# A minibinder against a Thermococcus barophilus nucleotidyl transferase domain

A tryptophan set among the arginines of one helix marks this site on the polymerase nucleotidyl transferase domain-containing protein of Thermococcus barophilus.

Target sequence: MLEEVKRIILEESSKLGITVENVILFGSRARGNYRKDSDWDILIIVKEPLSRTEYRELWRRIYEKVELPADILIVSKKDFEKLKGLKGYVYYYASKEGVKI

Starting binder, 92 residues: SKPREAQELMFDFLDAYLDPKDIPQAKKIMAKAKDPNVKKMMQIMIKNFGNEKAVSKELQELHKKAENDPTAQSVMLMVVATTSGKLFFANQ

Predicted structure:
């Protein structure tokens, strides 16, 4: 299930010349306190900042191919490092509770 | 999902936000926002068009108030990611 999600992310990123550093599951599914209909919160950490066009294209390709009810977030490593210290926010919880897949 | 829908709308908004001639279209897109914090993000960006410092200041204040709104937080992250942080960290 998540192996297929990771494969899709890496494949579509490679087609666009985008280097993925990490793929992180976070939110209720990572904590284990989810409901059956909960979304799968996925954070993709990329090496370099993306233009809006690159972001939208990668984001759309992943959504089109992933069969899970997923919420996809993409961020560069540099920007994630700035945001992950903001306690009480999804970025902080991704950094503390997230599971690398 | 609500985060996906909100991100799609913000993509359309950002495309219209590129050119001052398209601000009327950006306002139409803003009217479609269902999440009040996402709508407020768009209001801030329109109000302060061309002034990244002012946008950054007001978005940081809104970000502090959006602690319990994961939909708005996902959109805020997307805006950071697609602007290289310019609209959030202009004063840093």
């Amino acid at each position: 299930m998540l192996e297929e999600v990771k494969r899709i992310i890496l494949e579509e990123s490679s087609k666009l010349g985008i280097t993925v550093e990490n793929v992180i599951l976070f939110g209720s599914r990572a904590r284990g306190n989810y409901r059956k209909d909960s979304d799968w919160d996925i954070l993709i950490i990329v090496k370099e900042p993306l233009s809006r066009t690159e972001y939208r294209e990668l984001w759309r390709r992943i959504y089109e191919k992933v069969e899970l009810p997923a919420d996809i977030l993409i961020v560069s490593k540099k920007d994630f490092e700035k945001l992950k210290g903001l306690k009480g926010y999804v970025y902080y919880y991704a950094s503390k509770e997230g599971v690398k897949i | 999902s609500k985060p996906r829908e909100a991100q799609e709308l913000m993509f359309d908004f950002l495309d219209a936000y590129l050119d001052p001639k398209d601000i009327p279209q950006a306002k139409k897109i803003m009217a479609k926002a269902k999440d009040p914090n996402v709508k407020k993000m768009m209001q801030i960006m329109i109000k302060n068009f061309g002034n990244e410092k002012a946008v950054s200041k007001e978005l940081q204040e809104l970000h502090k108030k959006a602690e319990n709104d994961p939909t708005a937080q996902s959109v805020m992250l997307m805006v950071v990611a697609t602007t290289s942080g310019k609209l959030f960290f202009a004063n840093q």

All structures and effects described here come from computation, and none from experiment.

Binder helix 1 lies along that tryptophan, target Trp59, and its neighbors Arg52, Tyr55 and Arg56. Helices 4 and 5 reach target Tyr89 and Tyr91, and the terminal loop rests near target Leu83. Mutations are always in the binder, and each variant is built on and compared with the running best.

## Helices 4 and 5 and the central phenylalanine

H63R, L77N and T82V together give a predicted gain and become the running best. In helix 4, Arg63 gives up histidine's contacts with target Tyr91, stays against Tyr89 and hydrogen-bonds to the Gly88 backbone. In helix 5, Asn77 keeps target Leu73 but trades packing on Val75 and Tyr91 for Val90 and a backbone hydrogen bond with Tyr91. Binder Val82 packs as threonine did. The pose also shifts, and no single mutation can take the credit.

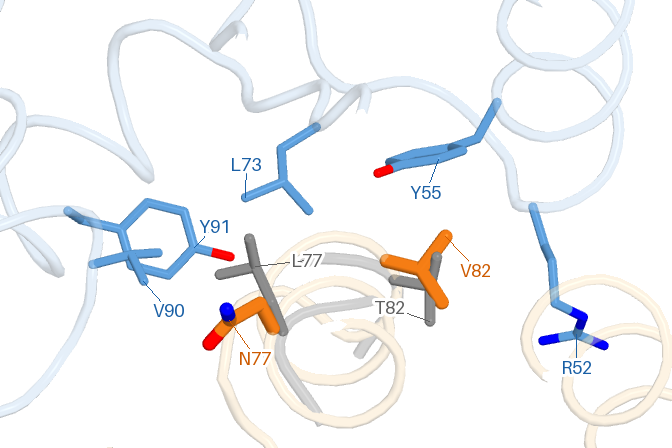
L77N and T82V near target Arg52, Tyr55, Leu73, Val90 and Tyr91, with the old binder laid onto the new pose, old side chains gray, new ones orange and target residues blue. The close-ups each come from a single predicted structure, whose polar contacts are dashed; a bond that most other predictions lack is treated as absent in the text.

The calculation strongly disfavors S74N, V82M and F89K. In helix 5, Asn74 preserves the hydrogen bond to target Asp71, while Met82 keeps target Tyr55 but loses Arg52. In the terminal loop, Phe89 lay against target Leu83, Leu86 and Tyr89, whereas lysine only grazes the tyrosine. Uncovering that hydrophobic patch probably contributes.

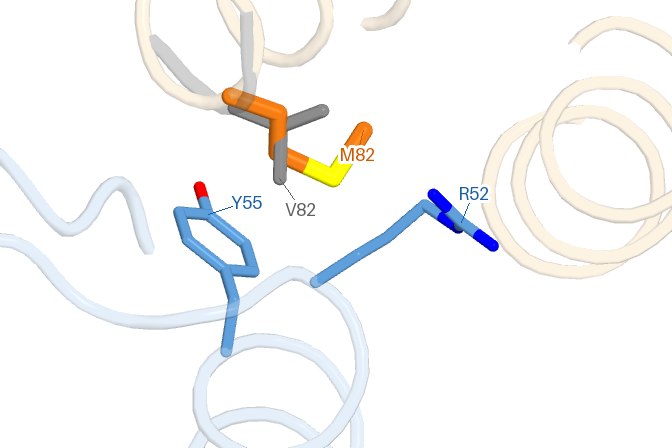
V82M beside target Arg52 and Tyr55.

F11L with Q92N is inferior by the score. Phe11, in helix 1, spans target Arg52, Tyr55, Arg56 and Trp59, but leucine reaches only Arg56. Binder position 92 has no stable contact either way, so the missing ring is the likelier cause.

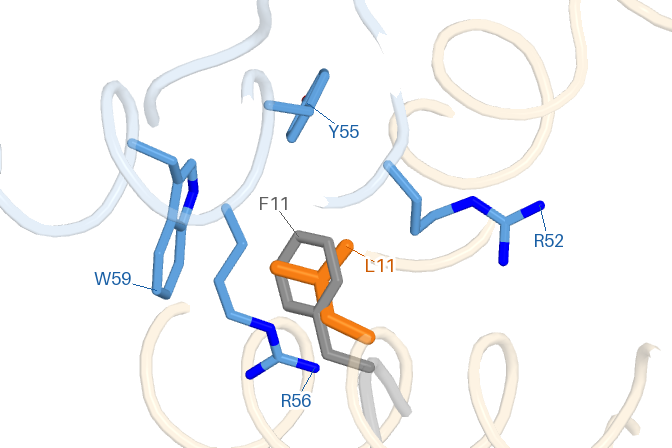
F11L among target Arg52, Tyr55, Arg56 and Trp59.

Q60N, in helix 4, leaves predicted binding about the same and is not kept. Asparagine hydrogen-bonds to target Tyr89, which glutamine only brushed. Such a bond may do little more than replace one with water.

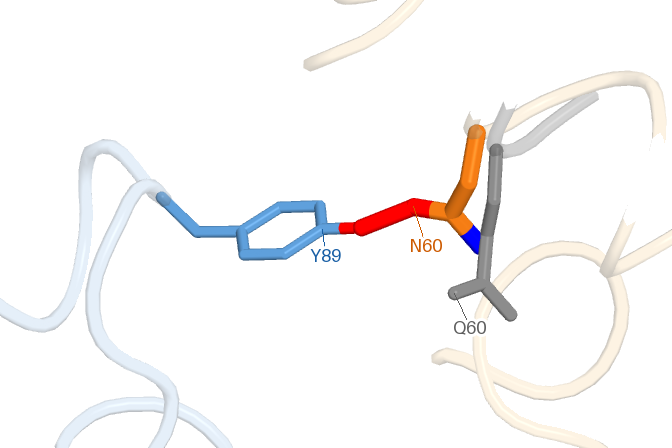
Q60N next to target Tyr89.

## The ends of the binder chain

P3K is predicted to boost binding and joins the running best. Proline, at the start of helix 1, had no lasting contact in this pose, while lysine forms salt bridges with target Asp39 and Asp71. With no other contact changing, charge pairing is the likely explanation.

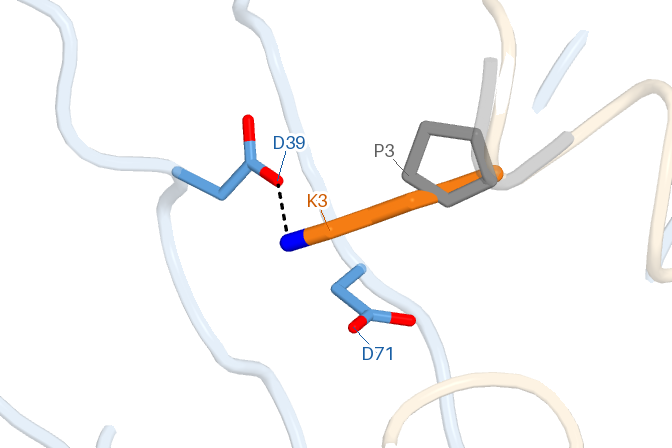
P3K with target Asp39 and Asp71.

At the opposite end, Q92E makes no appreciable difference to the calculation and is left behind. Glutamine skimmed target Lys82, and glutamate finds no stable partner despite its complementary charge, perhaps because the terminus is mobile.

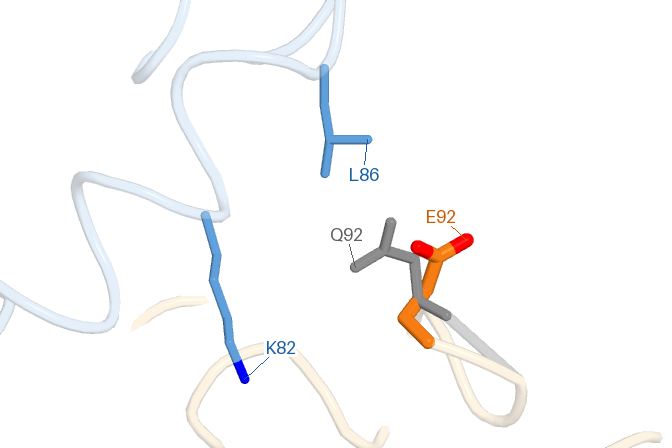
Q92E near target Lys82 and Leu86.

## The target's arginine-rich helix and the binder's terminal loop

Pairing F11D with F88L brings a large predicted loss. Binder Asp11 forms salt bridges with target Arg52, Arg56 and Arg60 but abandons Tyr55 and Trp59, and binder Glu8 loses its own bridges. In the loop, Leu88 gains packing against target Tyr89. The aspartate seems to compete with an existing acid while leaving the aromatic surface bare.

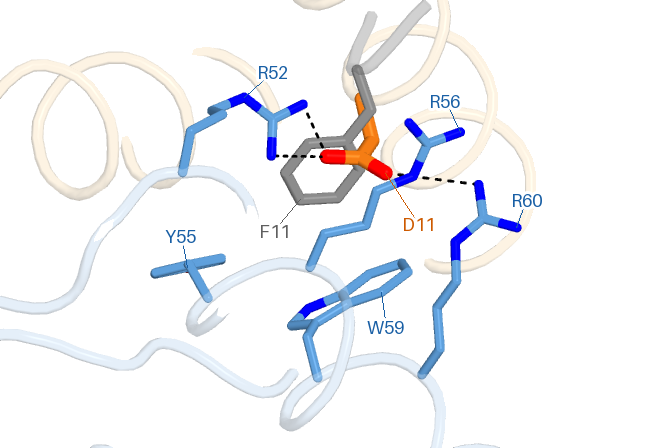
F11D among target Arg52, Tyr55, Arg56, Trp59 and Arg60.

With V82M and S84L, the design is less likely to bind, by the model. Met82 adds target Arg52 to valine's contact with Tyr55. In the loop, Ser84 hydrogen-bonded to target Asp79, whereas leucine cannot and scarcely reaches Leu83. That lost bond is a plausible cost, though the mutations are not separated.

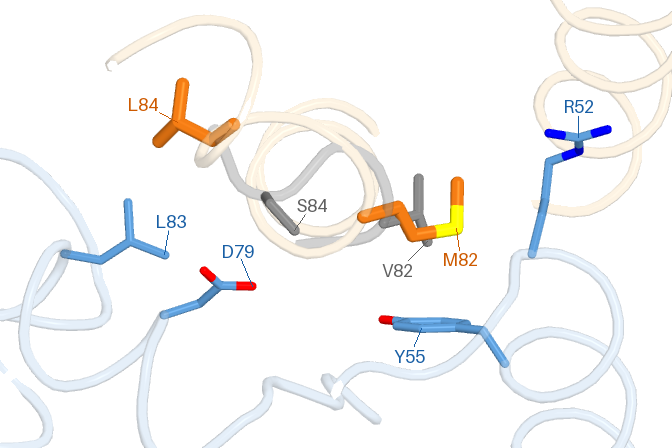
V82M and S84L with target Arg52, Tyr55, Asp79 and Leu83.

L14F, L18F and F89S are predicted to diminish binding. Both new rings in helix 1 rest on target Arg52, as the leucines did. Binder Ser89 lets go of target Leu83, Leu86 and Tyr89, suggesting that a small polar side chain serves this patch poorly.

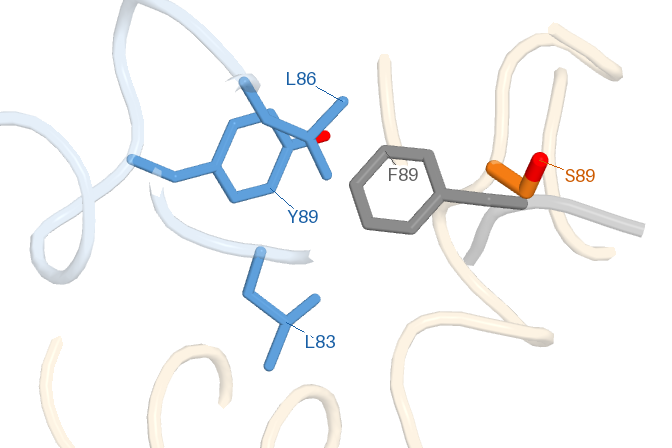
F89S near target Leu83, Leu86 and Tyr89.

D15Y plus V82I is disfavored by the calculation. In helix 1, Asp15 paired with target Arg52 and Arg56. Tyrosine instead lies on Arg52 and hydrogen-bonds to the backbone there and at Thr53. Binder Ile82 adds packing on target Arg52. The neutral contacts probably fail to repay the lost salt bridges.

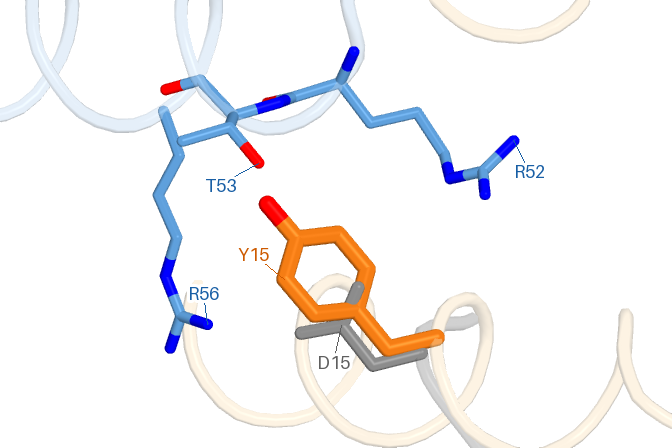
D15Y beside target Arg52, Thr53 and Arg56.

## Around target Tyr89 and Tyr91

N77S comes out level by the score, so asparagine stays. Serine loses target Leu73 but keeps Val90 and the backbone bond with Tyr91, adding packing on Tyr91 and a hydrogen bond to the Val90 backbone. Either small polar residue appears to suit this spot on helix 5.

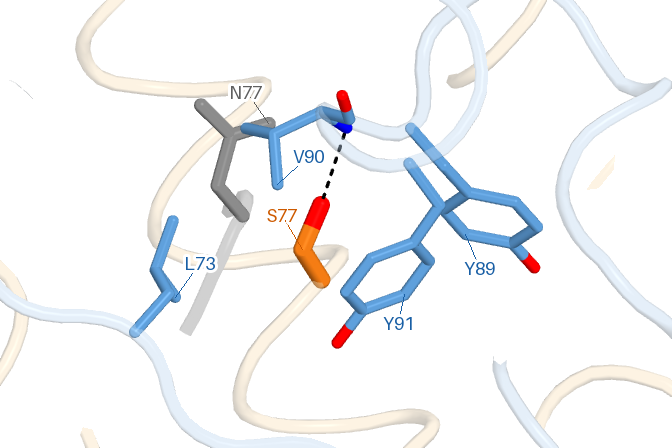
N77S with target Leu73, Tyr89, Val90 and Tyr91.

The model is indifferent to R63L, which is not adopted. Leucine still leans on target Tyr89 from helix 4 but lacks the hydrogen bond to the Gly88 backbone, implying that this bond adds little.

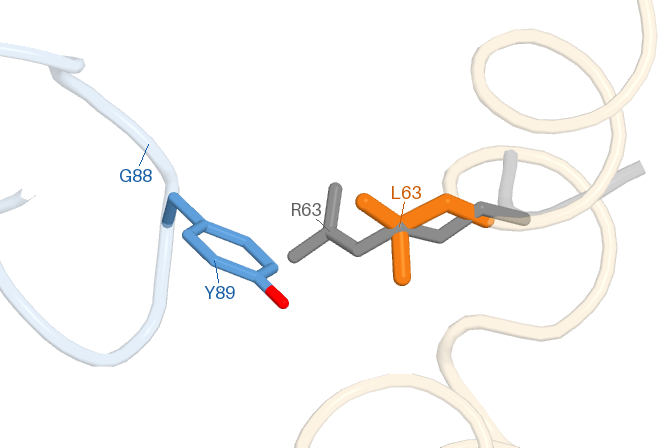
R63L beside target Gly88 and Tyr89.

Combining E8M, V80F and F89Y yields a predicted loss. In helix 1, Met8 keeps target Trp59 but forfeits the salt bridges to Arg56 and Arg60. In helix 5, Phe80 extends valine's packing to target Tyr89 and Val90, while the binder's new Tyr89 holds only the target leucines, Leu83 and Leu86. Both the lost charge and the loop change may contribute.

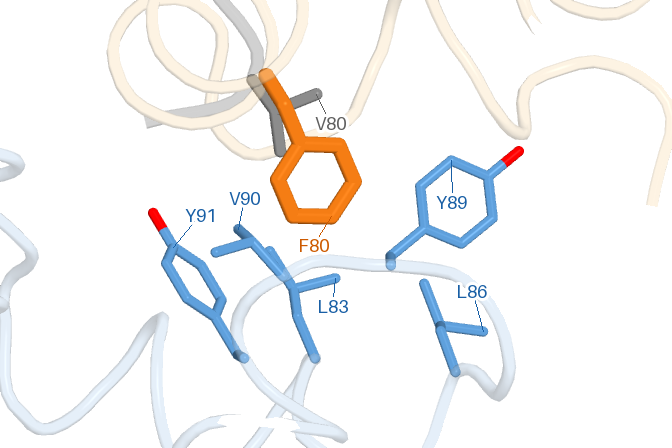
V80F among target Leu83, Leu86, Tyr89, Val90 and Tyr91.

## The far end of helix 1

P20K with K39R is favored by the calculation, and both pass into the running best. Neither position, in helices 1 and 3 respectively, has a stable target contact before or after. Binder Asp19, however, gains a salt bridge to target Arg52, while binder Leu18 and Ala81 lose contacts. Removing proline may let the helix end settle differently, but the contacts offer no direct explanation.

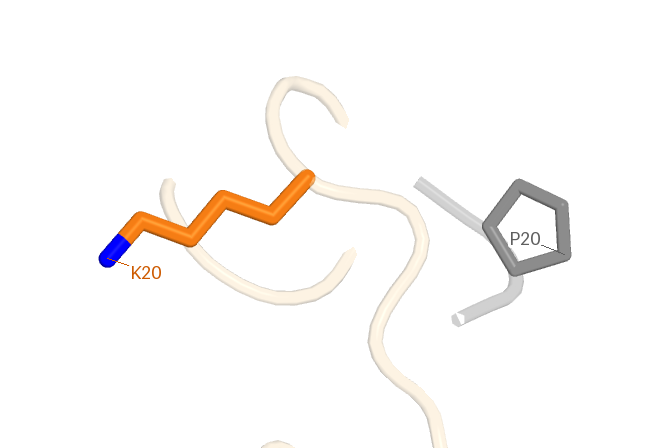
P20K, with the old binder laid onto the new pose and no target residue close enough to draw.

D19E is predicted to diminish binding sharply. The salt bridge from this helix 1 position to target Arg52 disappears, glutamate finds no replacement, and the binder takes a different pose. Since charge is conserved, side-chain length or local helix geometry probably matters.

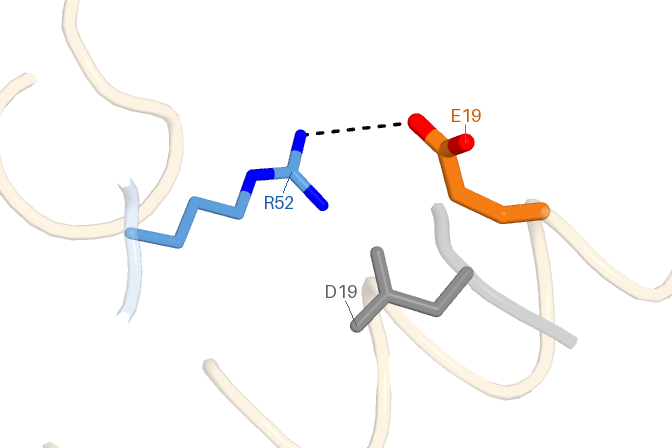
D19E and target Arg52, with the old binder laid onto the new pose.

## Around target Tyr55 and Leu86

A81W, in helix 5, is far inferior by the score. Alanine sat lightly against the target, whereas tryptophan presses on target Leu50, Tyr55, Ile74 and Val75 and hydrogen-bonds to the Ile74 backbone. Binder Phe11 meanwhile loses target Arg52. Despite its added contacts, the indole may crowd a space suited to a methyl group.

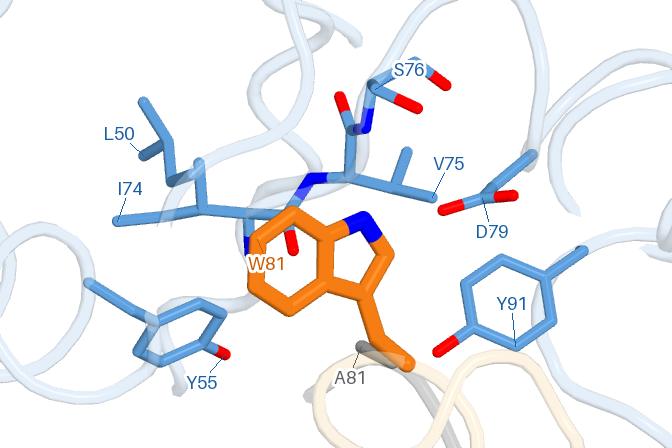
A81W among target Leu50, Tyr55, Ile74, Val75 and their neighbors.

F89Y alone makes the design less likely to bind, by the model. The loop's ring still covers target Leu86 and Tyr89 and adds a hydrogen bond to the latter. These contacts do not explain the loss, although partly burying a hydroxyl could be costly.

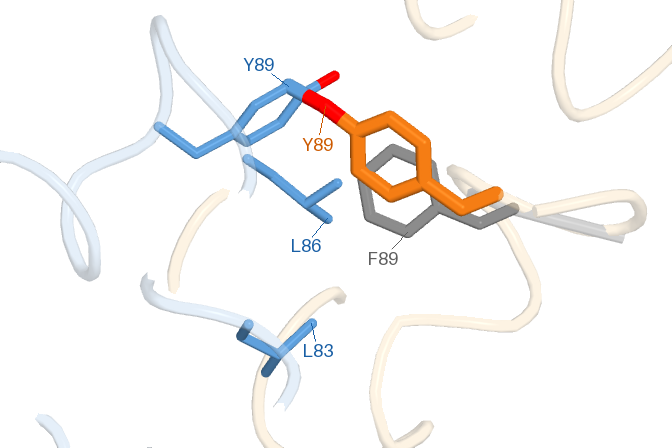
F89Y beside target Leu83, Leu86 and Tyr89.

K3N, F11I and F89L produce a large predicted loss. Binder Asn3 replaces the salt bridges to target Asp39 and Asp71 with a hydrogen bond to Asp71. Binder Ile11 loses target Arg52 and Trp59, while binder Leu89 retains phenylalanine's partners. The helix 1 mutations seem the likelier causes.

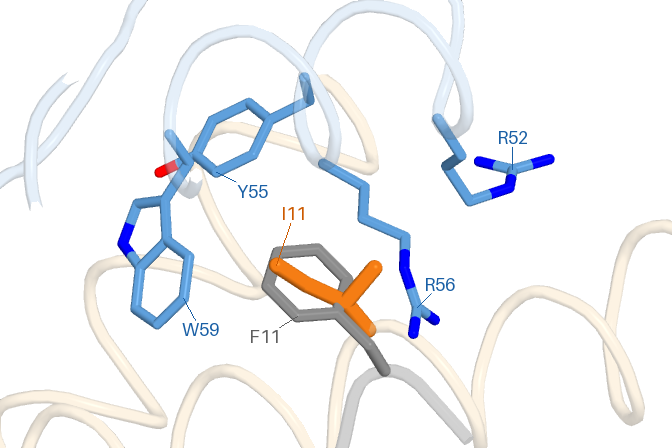
F11I among target Arg52, Tyr55, Arg56 and Trp59.

V82F leaves the prediction essentially unchanged and is not retained. The ring meets target Arg52 and Tyr55 from helix 5 as valine did, while binder Phe11 and Leu14 lose that arginine and binder Leu18 regains it. Bulk alone at position 82 is therefore unlikely to explain the earlier losses involving methionine or isoleucine.

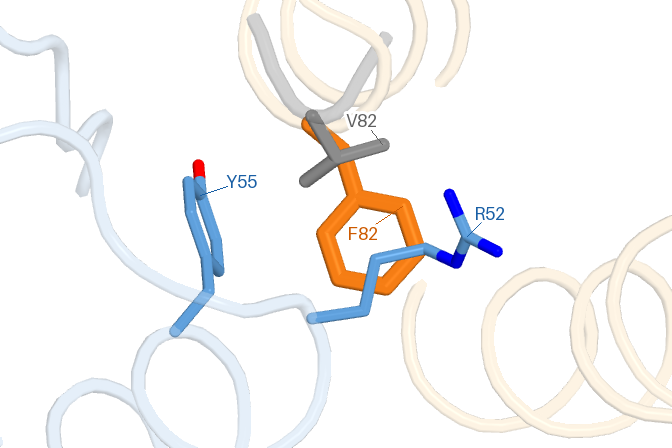
V82F beside target Arg52 and Tyr55.

## The whole interface

The overall best design carries P3K, P20K, K39R, H63R, L77N and T82V. It is far superior to the start by the score, and its interface is predicted with confidence.

Final sequence: SKKREAQELMFDFLDAYLDKKDIPQAKKIMAKAKDPNVRKMMQIMIKNFGNEKAVSKELQELRKKAENDPTAQSVMNMVVAVTSGKLFFANQ

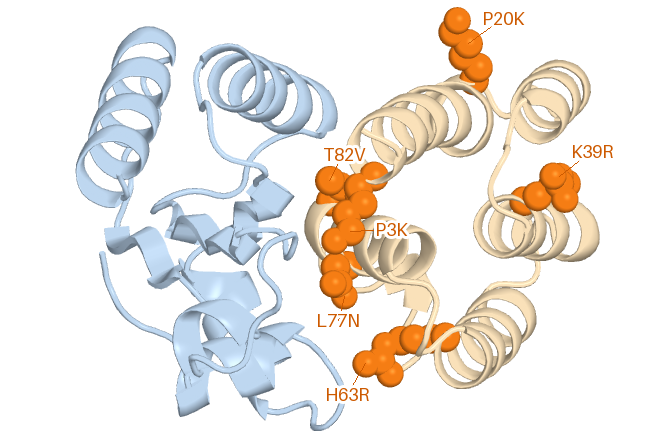
The final complex, with the target pale blue, the binder pale orange and side chains that differ from the start as orange spheres.

On binder helix 1, the predictions favor phenylalanine at position 11, against target Tyr55 and Trp59. Around it, binder Glu8, Asp12, Asp15 and Asp19 pair with the target's arginines, and binder Lys3 meets target Asp39 and Asp71. Farther along the binder, they favor a small residue at 81, probably serine at 84 for target Asp79, and phenylalanine at 89 against target Leu86 and Tyr89.

Other binder positions are more tolerant: 63 accepts arginine or leucine, 77 asparagine or serine, and 82 valine or phenylalanine. The predictions argue against lengthening Asp19, putting tryptophan at 81 or adding a hydroxyl to Phe89. Variants with several mutations also suggest avoiding the removal of the ring at 11 or 89, or of the charge at 8 or 15.